The binder covers a patch on a vertebrate cystatin-B-like protein, made of one face of a helix, a short strand and the loop leading into that strand. It is a 124-residue nanobody, numbered sequentially along its chain, as is the target. Every structure here, and every gain, loss or tie, is a computed estimate rather than a measurement.

Target: MAMMCGGVGCAVPANAETQAMCDQVKVKVEEHTGKKFDKFVAVSFKEQCVHGTNFFIQVDIGNEEYLHFRVHKALTCDEGGKLSLHSVQEGKRQGDEIKYF

Starting design: QVQLVESGGGLVQPGGSLRLSCAASGFTVSLWDMGWFRQDPGKEREFVAALFDYDGSTAYADSVKGRFTISRDNAKNTLYLQMNNPKPEDTAVYYCARGKLSTGGESASDYDYWGQGTQVTVSS

Backbone model:
Amino acid sequence: MAMMCGGVGCAVPANAETQAMCDQVKVKVEEHTGKKFDKFVAVSFKEQCVHGTNFFIQVDIGNEEYLHFRVHKALTCDEGGKLSLHSVQEGKRQGDEIKYF
Amino acid sequence: QVQLVESGGGLVQPGGSLRLSCAASGFTVSLWDMGWFRQDPGKEREFVAALFDYDGSTAYADSVKGRFTISRDNAKNTLYLQMNNPKPEDTAVYYCARGKLSTGGESASDYDYWGQGTQVTVSS
């Protein structure tokens, strides 16, 4: 299905690339929240076509708690496709829908 | 606990040099945008320099370009400001700052953690 630039797709199950993005930003998420996470497993995500791509990722951190965070991946021709952590939402539960933020 | 501690300030003569240090704890300096600001009494904090986390690129205020260099030592978790050829106009309290989650920039409002500051005085 073709997605228009600036739209946000439906949530899809996380894959290996999703987990790799989470692993790259994990330490910064920990430093931002002041917490250490033994479990940091990507569950699902939504994409948003912008200049680059926003990934809104649901991460299982154990104890029935989840994080939702936004990572921007720049276009490869801009900054080599760099990942930037933009926002972290704590206190999420399994049933909480990934919302745009 | 996030903490920033500046040091290395003092009296310097015009044309000399001085290196400011900002020892960081509670976070990894290389993962955050970092900045130096300065302030005269009664004035707002003025941008001096920034070091961006994603590619190590830098920005400088026009008044210090070519004279000041921002850098970091990841092993020491420390940010630096090398001040070459200082002028009397560079006299100020200098502050180290950590950028907000998604941005550092040239505005003080782009930063959410600050050190206590170190005084630099350039004799005239």

At the start, the binder's Phe27, Thr28, Leu31 and Trp32 in CDR1 meet the target helix at Val27, Lys28, Glu31 and His32. CDR2 reaches target Lys28 and the loop residue Lys82. CDR3 rests on target His32 and the strand from Leu85 to Ser87.

The first mutant changes Phe27 to Lys and Thr28 to Asp. Phe27 packs against target Glu31, and Thr28 hydrogen-bonds to it, partly through backbone. Predicted binding is far weaker than for the starting design. No reliable pose emerges. Asp28 may repel Glu31, though the loss of the aromatic ring could also matter.

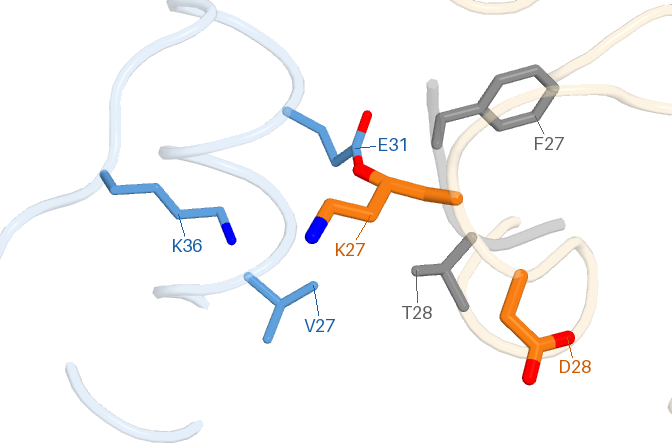
Phe27 to Lys and Thr28 to Asp near target Val27, Glu31 and Lys36, with old side chains gray, new ones orange and target residues blue. Dashes in these pictures mark polar contacts in a single prediction; the text follows the consensus of the predictions, so the two can differ.

Next come Phe27 to Ile, Leu31 to Glu and Asp53 to Asn. Phe27 lies on target Glu31, Leu31 packs on Val27 and makes a backbone hydrogen bond with Lys28, and Asp53 forms a salt bridge with that lysine. Computed affinity drops sharply. The complex is too uncertain to read, but putting a charge against valine and removing a salt bridge are both plausible costs.

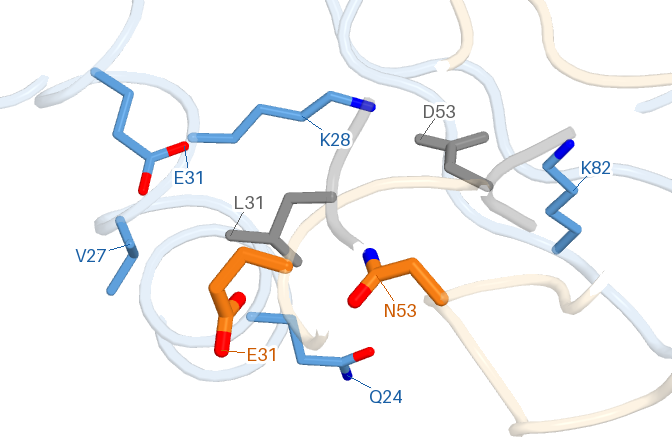
Leu31 to Glu and Asp53 to Asn near target Val27, Lys28 and Lys82.

Thr28 to Phe, on its own, replaces a hydrogen-bond partner of target Glu31. This greatly weakens predicted binding. The binder has no dependable placement, probably because a bulky ring without a hydroxyl cannot stand in for threonine beside a carboxylate.

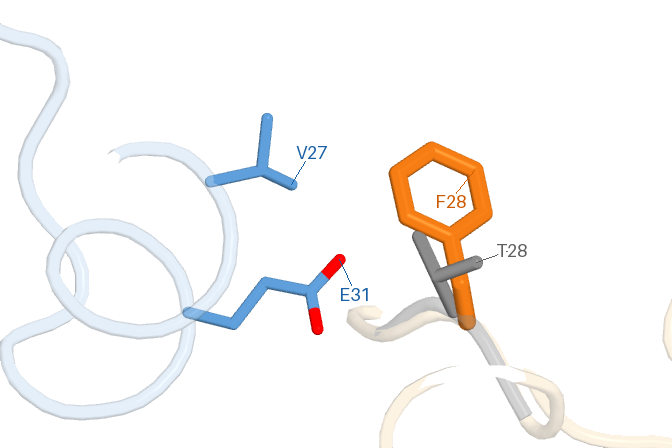
Thr28 to Phe, overlaid on the earlier pose, near target Val27 and Glu31.

Another mutant combines Gly26 to Ala, Asp53 to Glu and Asp55 to Asn. Of the old residues, only Asp53 has a steady contact, its salt bridge to target Lys28. The swaps are expected to give a stronger binder, and this becomes the best design so far. Glu53 now pairs with target Lys82, Ala26 grazes Glu31, and Asn55 makes no lasting contact. The longer acid may reach the loop more easily, but the three mutations share the credit.

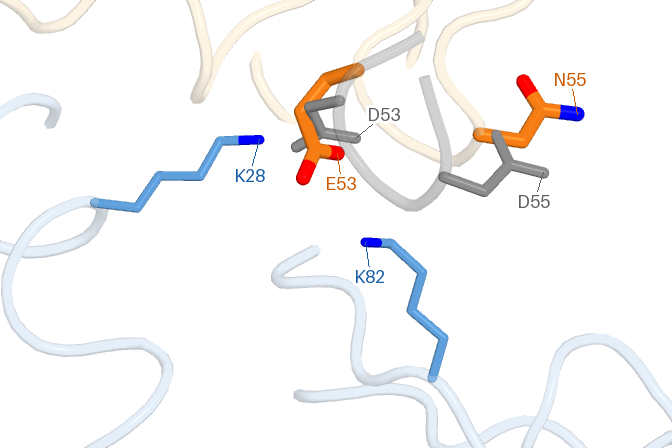
Asp53 to Glu and Asp55 to Asn near target Lys28 and Lys82.

On that background, Trp32 to Phe is paired with Ser102 to Arg. Trp32 packs against target Lys28, Glu31 and His32 and hydrogen-bonds to Glu31, while Ser102 rests on His86. The mutant is modelled as a far weaker binder than the best design so far. Its pose is unresolved. Phenylalanine lacks the indole's breadth and hydrogen-bond donor, and arginine may crowd His86.

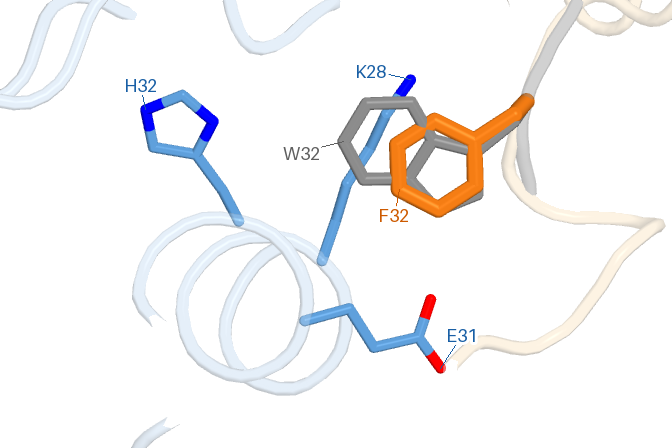
Trp32 to Phe, overlaid on the earlier pose, near target Lys28, Glu31 and His32.

Leu31 to Asn, Trp32 to Tyr and Leu101 to Val are tried together. Leu31 and Trp32 cover the target helix, and Leu101 touches Lys28, His32 and Leu85 through Ser87. Predicted binding falls far below the best design so far. No trustworthy complex forms, perhaps because all three mutations reduce hydrophobic surface.

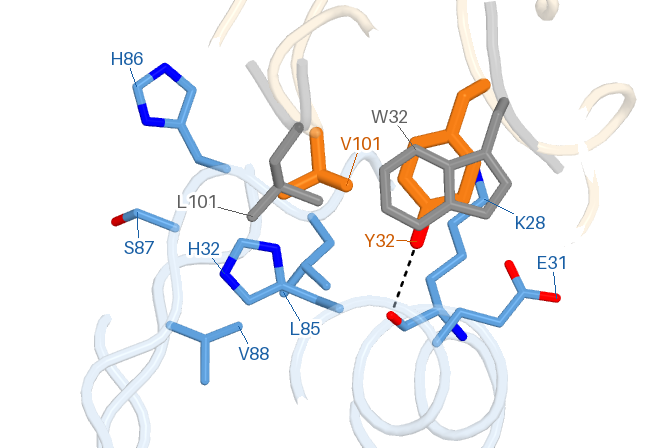
Leu101 to Val and Trp32 to Tyr near target Lys28, Glu31, His32 and Leu85 through Val88.

Trp32 to Tyr returns with Tyr54 to Phe and Ser102 to Phe. Trp32 lies on the target helix and Ser102 on His86. Tyr54 packs on target Glu79 and Lys82, hydrogen-bonding to the former and, through backbone, to the latter. Expected affinity goes down steeply. With no credible pose, the cause stays open, though every mutant lacking Trp32 has fared badly.

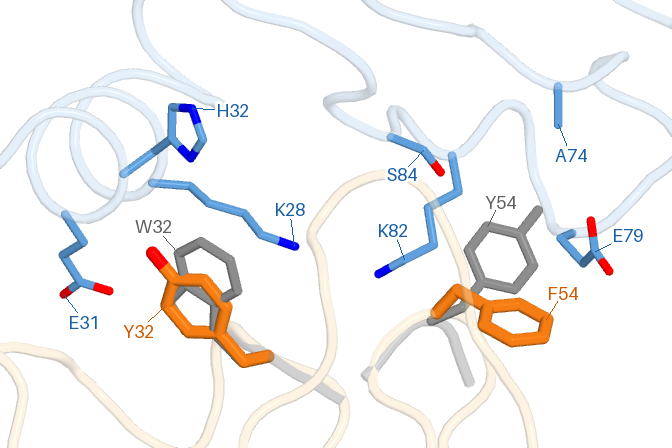
Tyr54 to Phe and Trp32 to Tyr, overlaid on the earlier pose, near target Lys28, Glu31, His32, Glu79 and Lys82.

Tyr54 to Ile alone alters the side chain lying on target Glu79 and Lys82. It leaves predicted binding about the same, and Tyr54 stays. Ile54 keeps only the backbone hydrogen bond with Lys82. The ring and hydroxyl therefore seem dispensable, which points to positions 32 or 102 in the previous mutant.

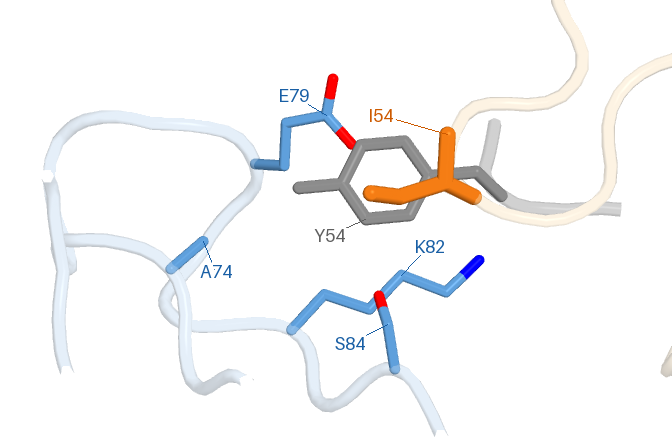
Tyr54 to Ile near target Ala74, Glu79, Lys82 and Ser84.

The next mutant takes Ala26 to Gly, Leu101 to Ile and Ser102 to Phe. Ala26 skims target Glu31, Leu101 spans helix and strand, and Ser102 touches His86. These swaps are predicted to leave a much weaker binder. Its position is uncertain. A large residue at 102 again accompanies a steep loss, suggesting limited room beside His86.

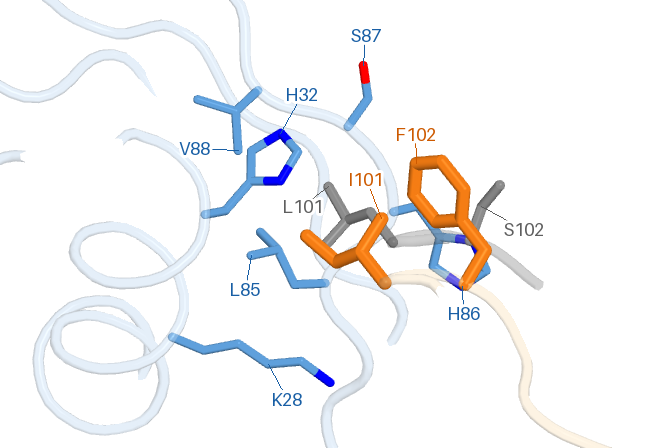
Leu101 to Ile and Ser102 to Phe near target Lys28, His32 and Leu85 through Val88.

Thr28 to Tyr and Glu53 to Asp change the partners of target Glu31 and Lys82, respectively. The mutant is computed to bind far more weakly than the best design so far. No convincing pose is found. Tyrosine may be too bulky at 28, as phenylalanine seemed to be, and the shorter acid could add to the loss.

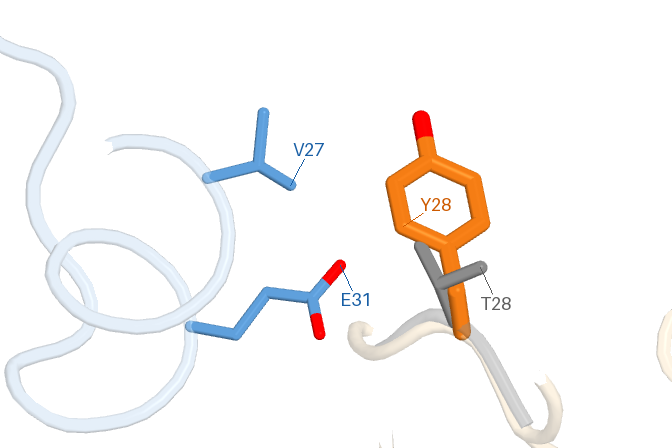
Thr28 to Tyr, overlaid on the earlier pose, near target Val27 and Glu31.

Glu53 to Lys reverses the charge that pairs with target Lys82. Predicted binding is far worse than for the best design so far. The model cannot place the binder reliably, and repulsion from target Lys28 and Lys82 is the likely reason.

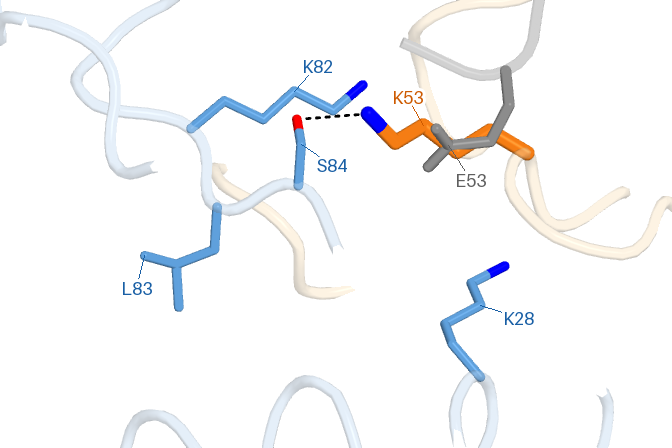
Glu53 to Lys near target Lys28, Lys82, Leu83 and Ser84.

Phe52 to Tyr adds a hydroxyl to a CDR2 residue with no steady target contact. Computed affinity goes up, making this the best design so far. Tyr52 has no steady contact either, so the contacts do not explain the gain. An effect on the shape of the binder's loop is possible.

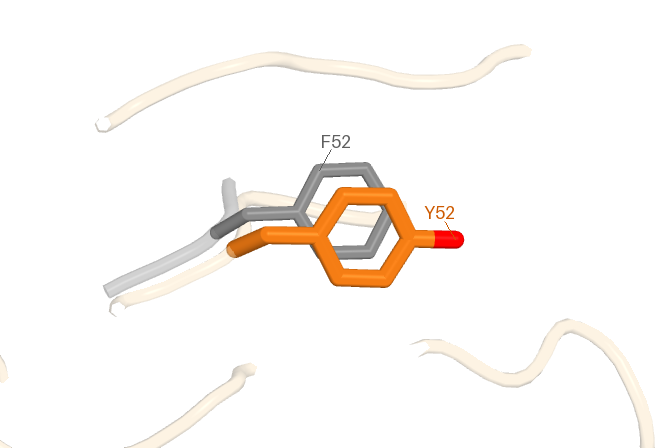
Phe52 to Tyr, with no target residue close enough to draw.

With Tyr52 in place, Leu101 to Arg changes the residue packed on target His32, Leu85, His86 and Ser87. This severely weakens modelled binding. No pose is dependable. A long, charged side chain probably fits poorly where a compact hydrophobe sits between helix and strand.

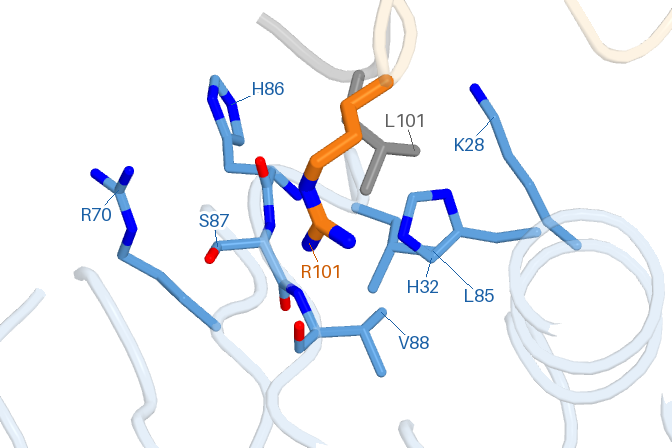
Leu101 to Arg, overlaid on the earlier pose, near target Lys28, His32, Arg70 and Leu85 through Val88.

Tyr54 to Arg comes with Leu101 to Ile. Tyr54 packs on target Glu79 and Lys82, and Leu101 on His32 and the strand. The pair is expected to give a roughly equal binder and is not carried forward. Arg54 keeps the packing and adds a salt bridge to target Glu79, a hydrogen bond to Ser84 and a backbone one to Lys82. Ile101 loses Ser87. The effects may cancel, or both may be small.

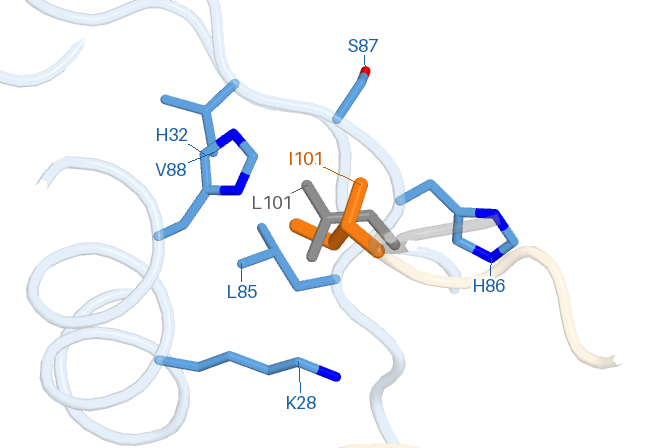
Leu101 to Ile near target Lys28, His32 and Leu85 through Val88.

Tyr54 to Gly and Ser102 to Ala follow. Tyr54 lies on target Glu79 and Lys82, while Ser102 now only brushes His86. This mutant is a stronger predicted binder and becomes the best design so far. Ala102 packs on His86, and Gly54 has no steady contact. The binder's Glu53 trades its salt bridge with target Lys82 for a backbone hydrogen bond. A methyl group may suit the histidine ring, or glycine may let CDR2 settle differently; the two are not tested apart.

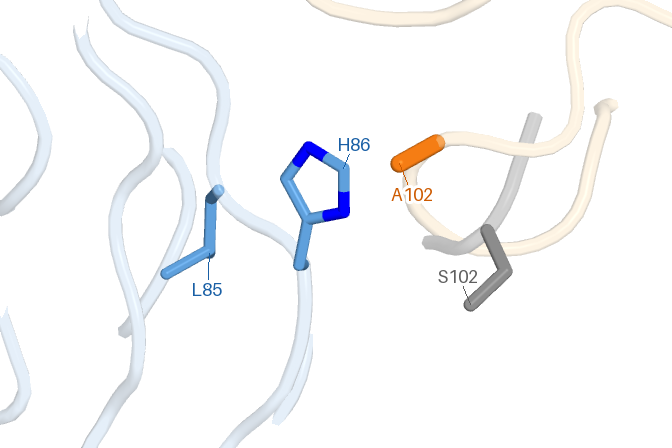
Ser102 to Ala near target Leu85 and His86.

Glu53 to Lys is tried in this new setting, where Glu53 forms a salt bridge with target Lys28 alongside its backbone bond to Lys82. Predicted binding falls far short of the best design so far. The pose is again unreliable, consistent with a positive charge being unwelcome between two lysines.

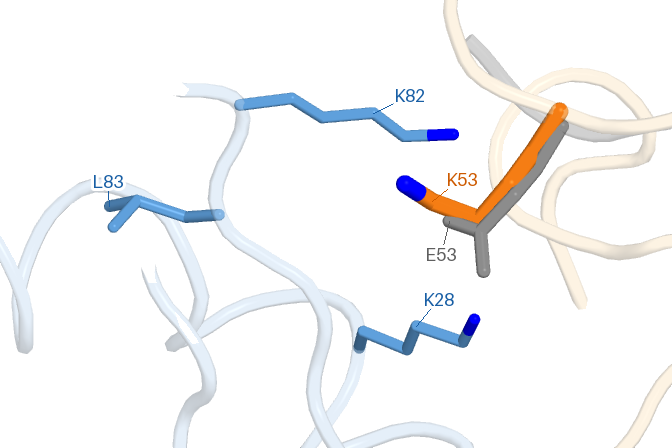
Glu53 to Lys, overlaid on the earlier pose, near target Lys28, Lys82 and Leu83.

Ala26 to Gly is combined with Leu101 to Ile. Ala26 lightly touches target Glu31, and Leu101 packs on His32 and Leu85 through Ser87. Expected affinity goes down, and neither mutation is kept. Gly26 still grazes Glu31, while Ile101 again loses Ser87. Poorer strand packing or a looser CDR1 could be responsible. The milder loss also hints that Phe102 did much of the harm when it accompanied this pair.

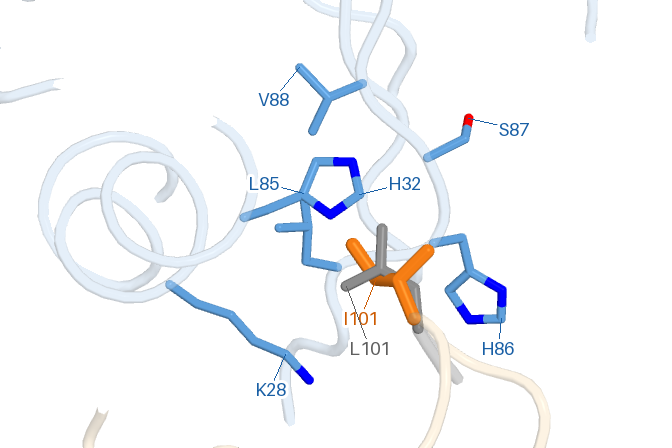
Leu101 to Ile near target Lys28, His32 and Leu85 through Val88.

The best design overall carries Gly26 to Ala, Phe52 to Tyr, Asp53 to Glu, Tyr54 to Gly, Asp55 to Asn and Ser102 to Ala. It is predicted to bind far better than the start, with moderate confidence in its modelled interface.

Final design: QVQLVESGGGLVQPGGSLRLSCAASAFTVSLWDMGWFRQDPGKEREFVAALYEGNGSTAYADSVKGRFTISRDNAKNTLYLQMNNPKPEDTAVYYCARGKLATGGESASDYDYWGQGTQVTVSS

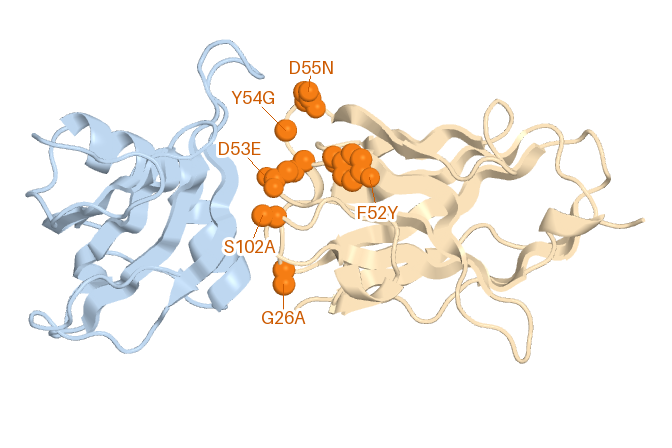
The final complex, with the target pale blue, the binder pale orange and side chains that differ from the start as orange spheres.

Against the target helix, the predictions favor a small hydrogen-bonding threonine at binder position 28 and a broad tryptophan at 32, both engaging target Glu31. Phe27 and Leu31 supply hydrophobic packing beside them, although these two and Trp32 are only ever changed in combinations. Position 53 wants an acid near target Lys28 and Lys82, with glutamate in the best design. On the strand, the favored pair is leucine at 101, reaching from target His32 to Ser87, and a small residue such as alanine at 102 against His86. Position 54 is permissive and can do without a side chain, while Tyr52 helps for reasons the contacts do not reveal. The predictions argue against aromatic bulk at 28, positive charge at 53 or 101 and, less directly, smaller rings at 32 or large side chains at 102.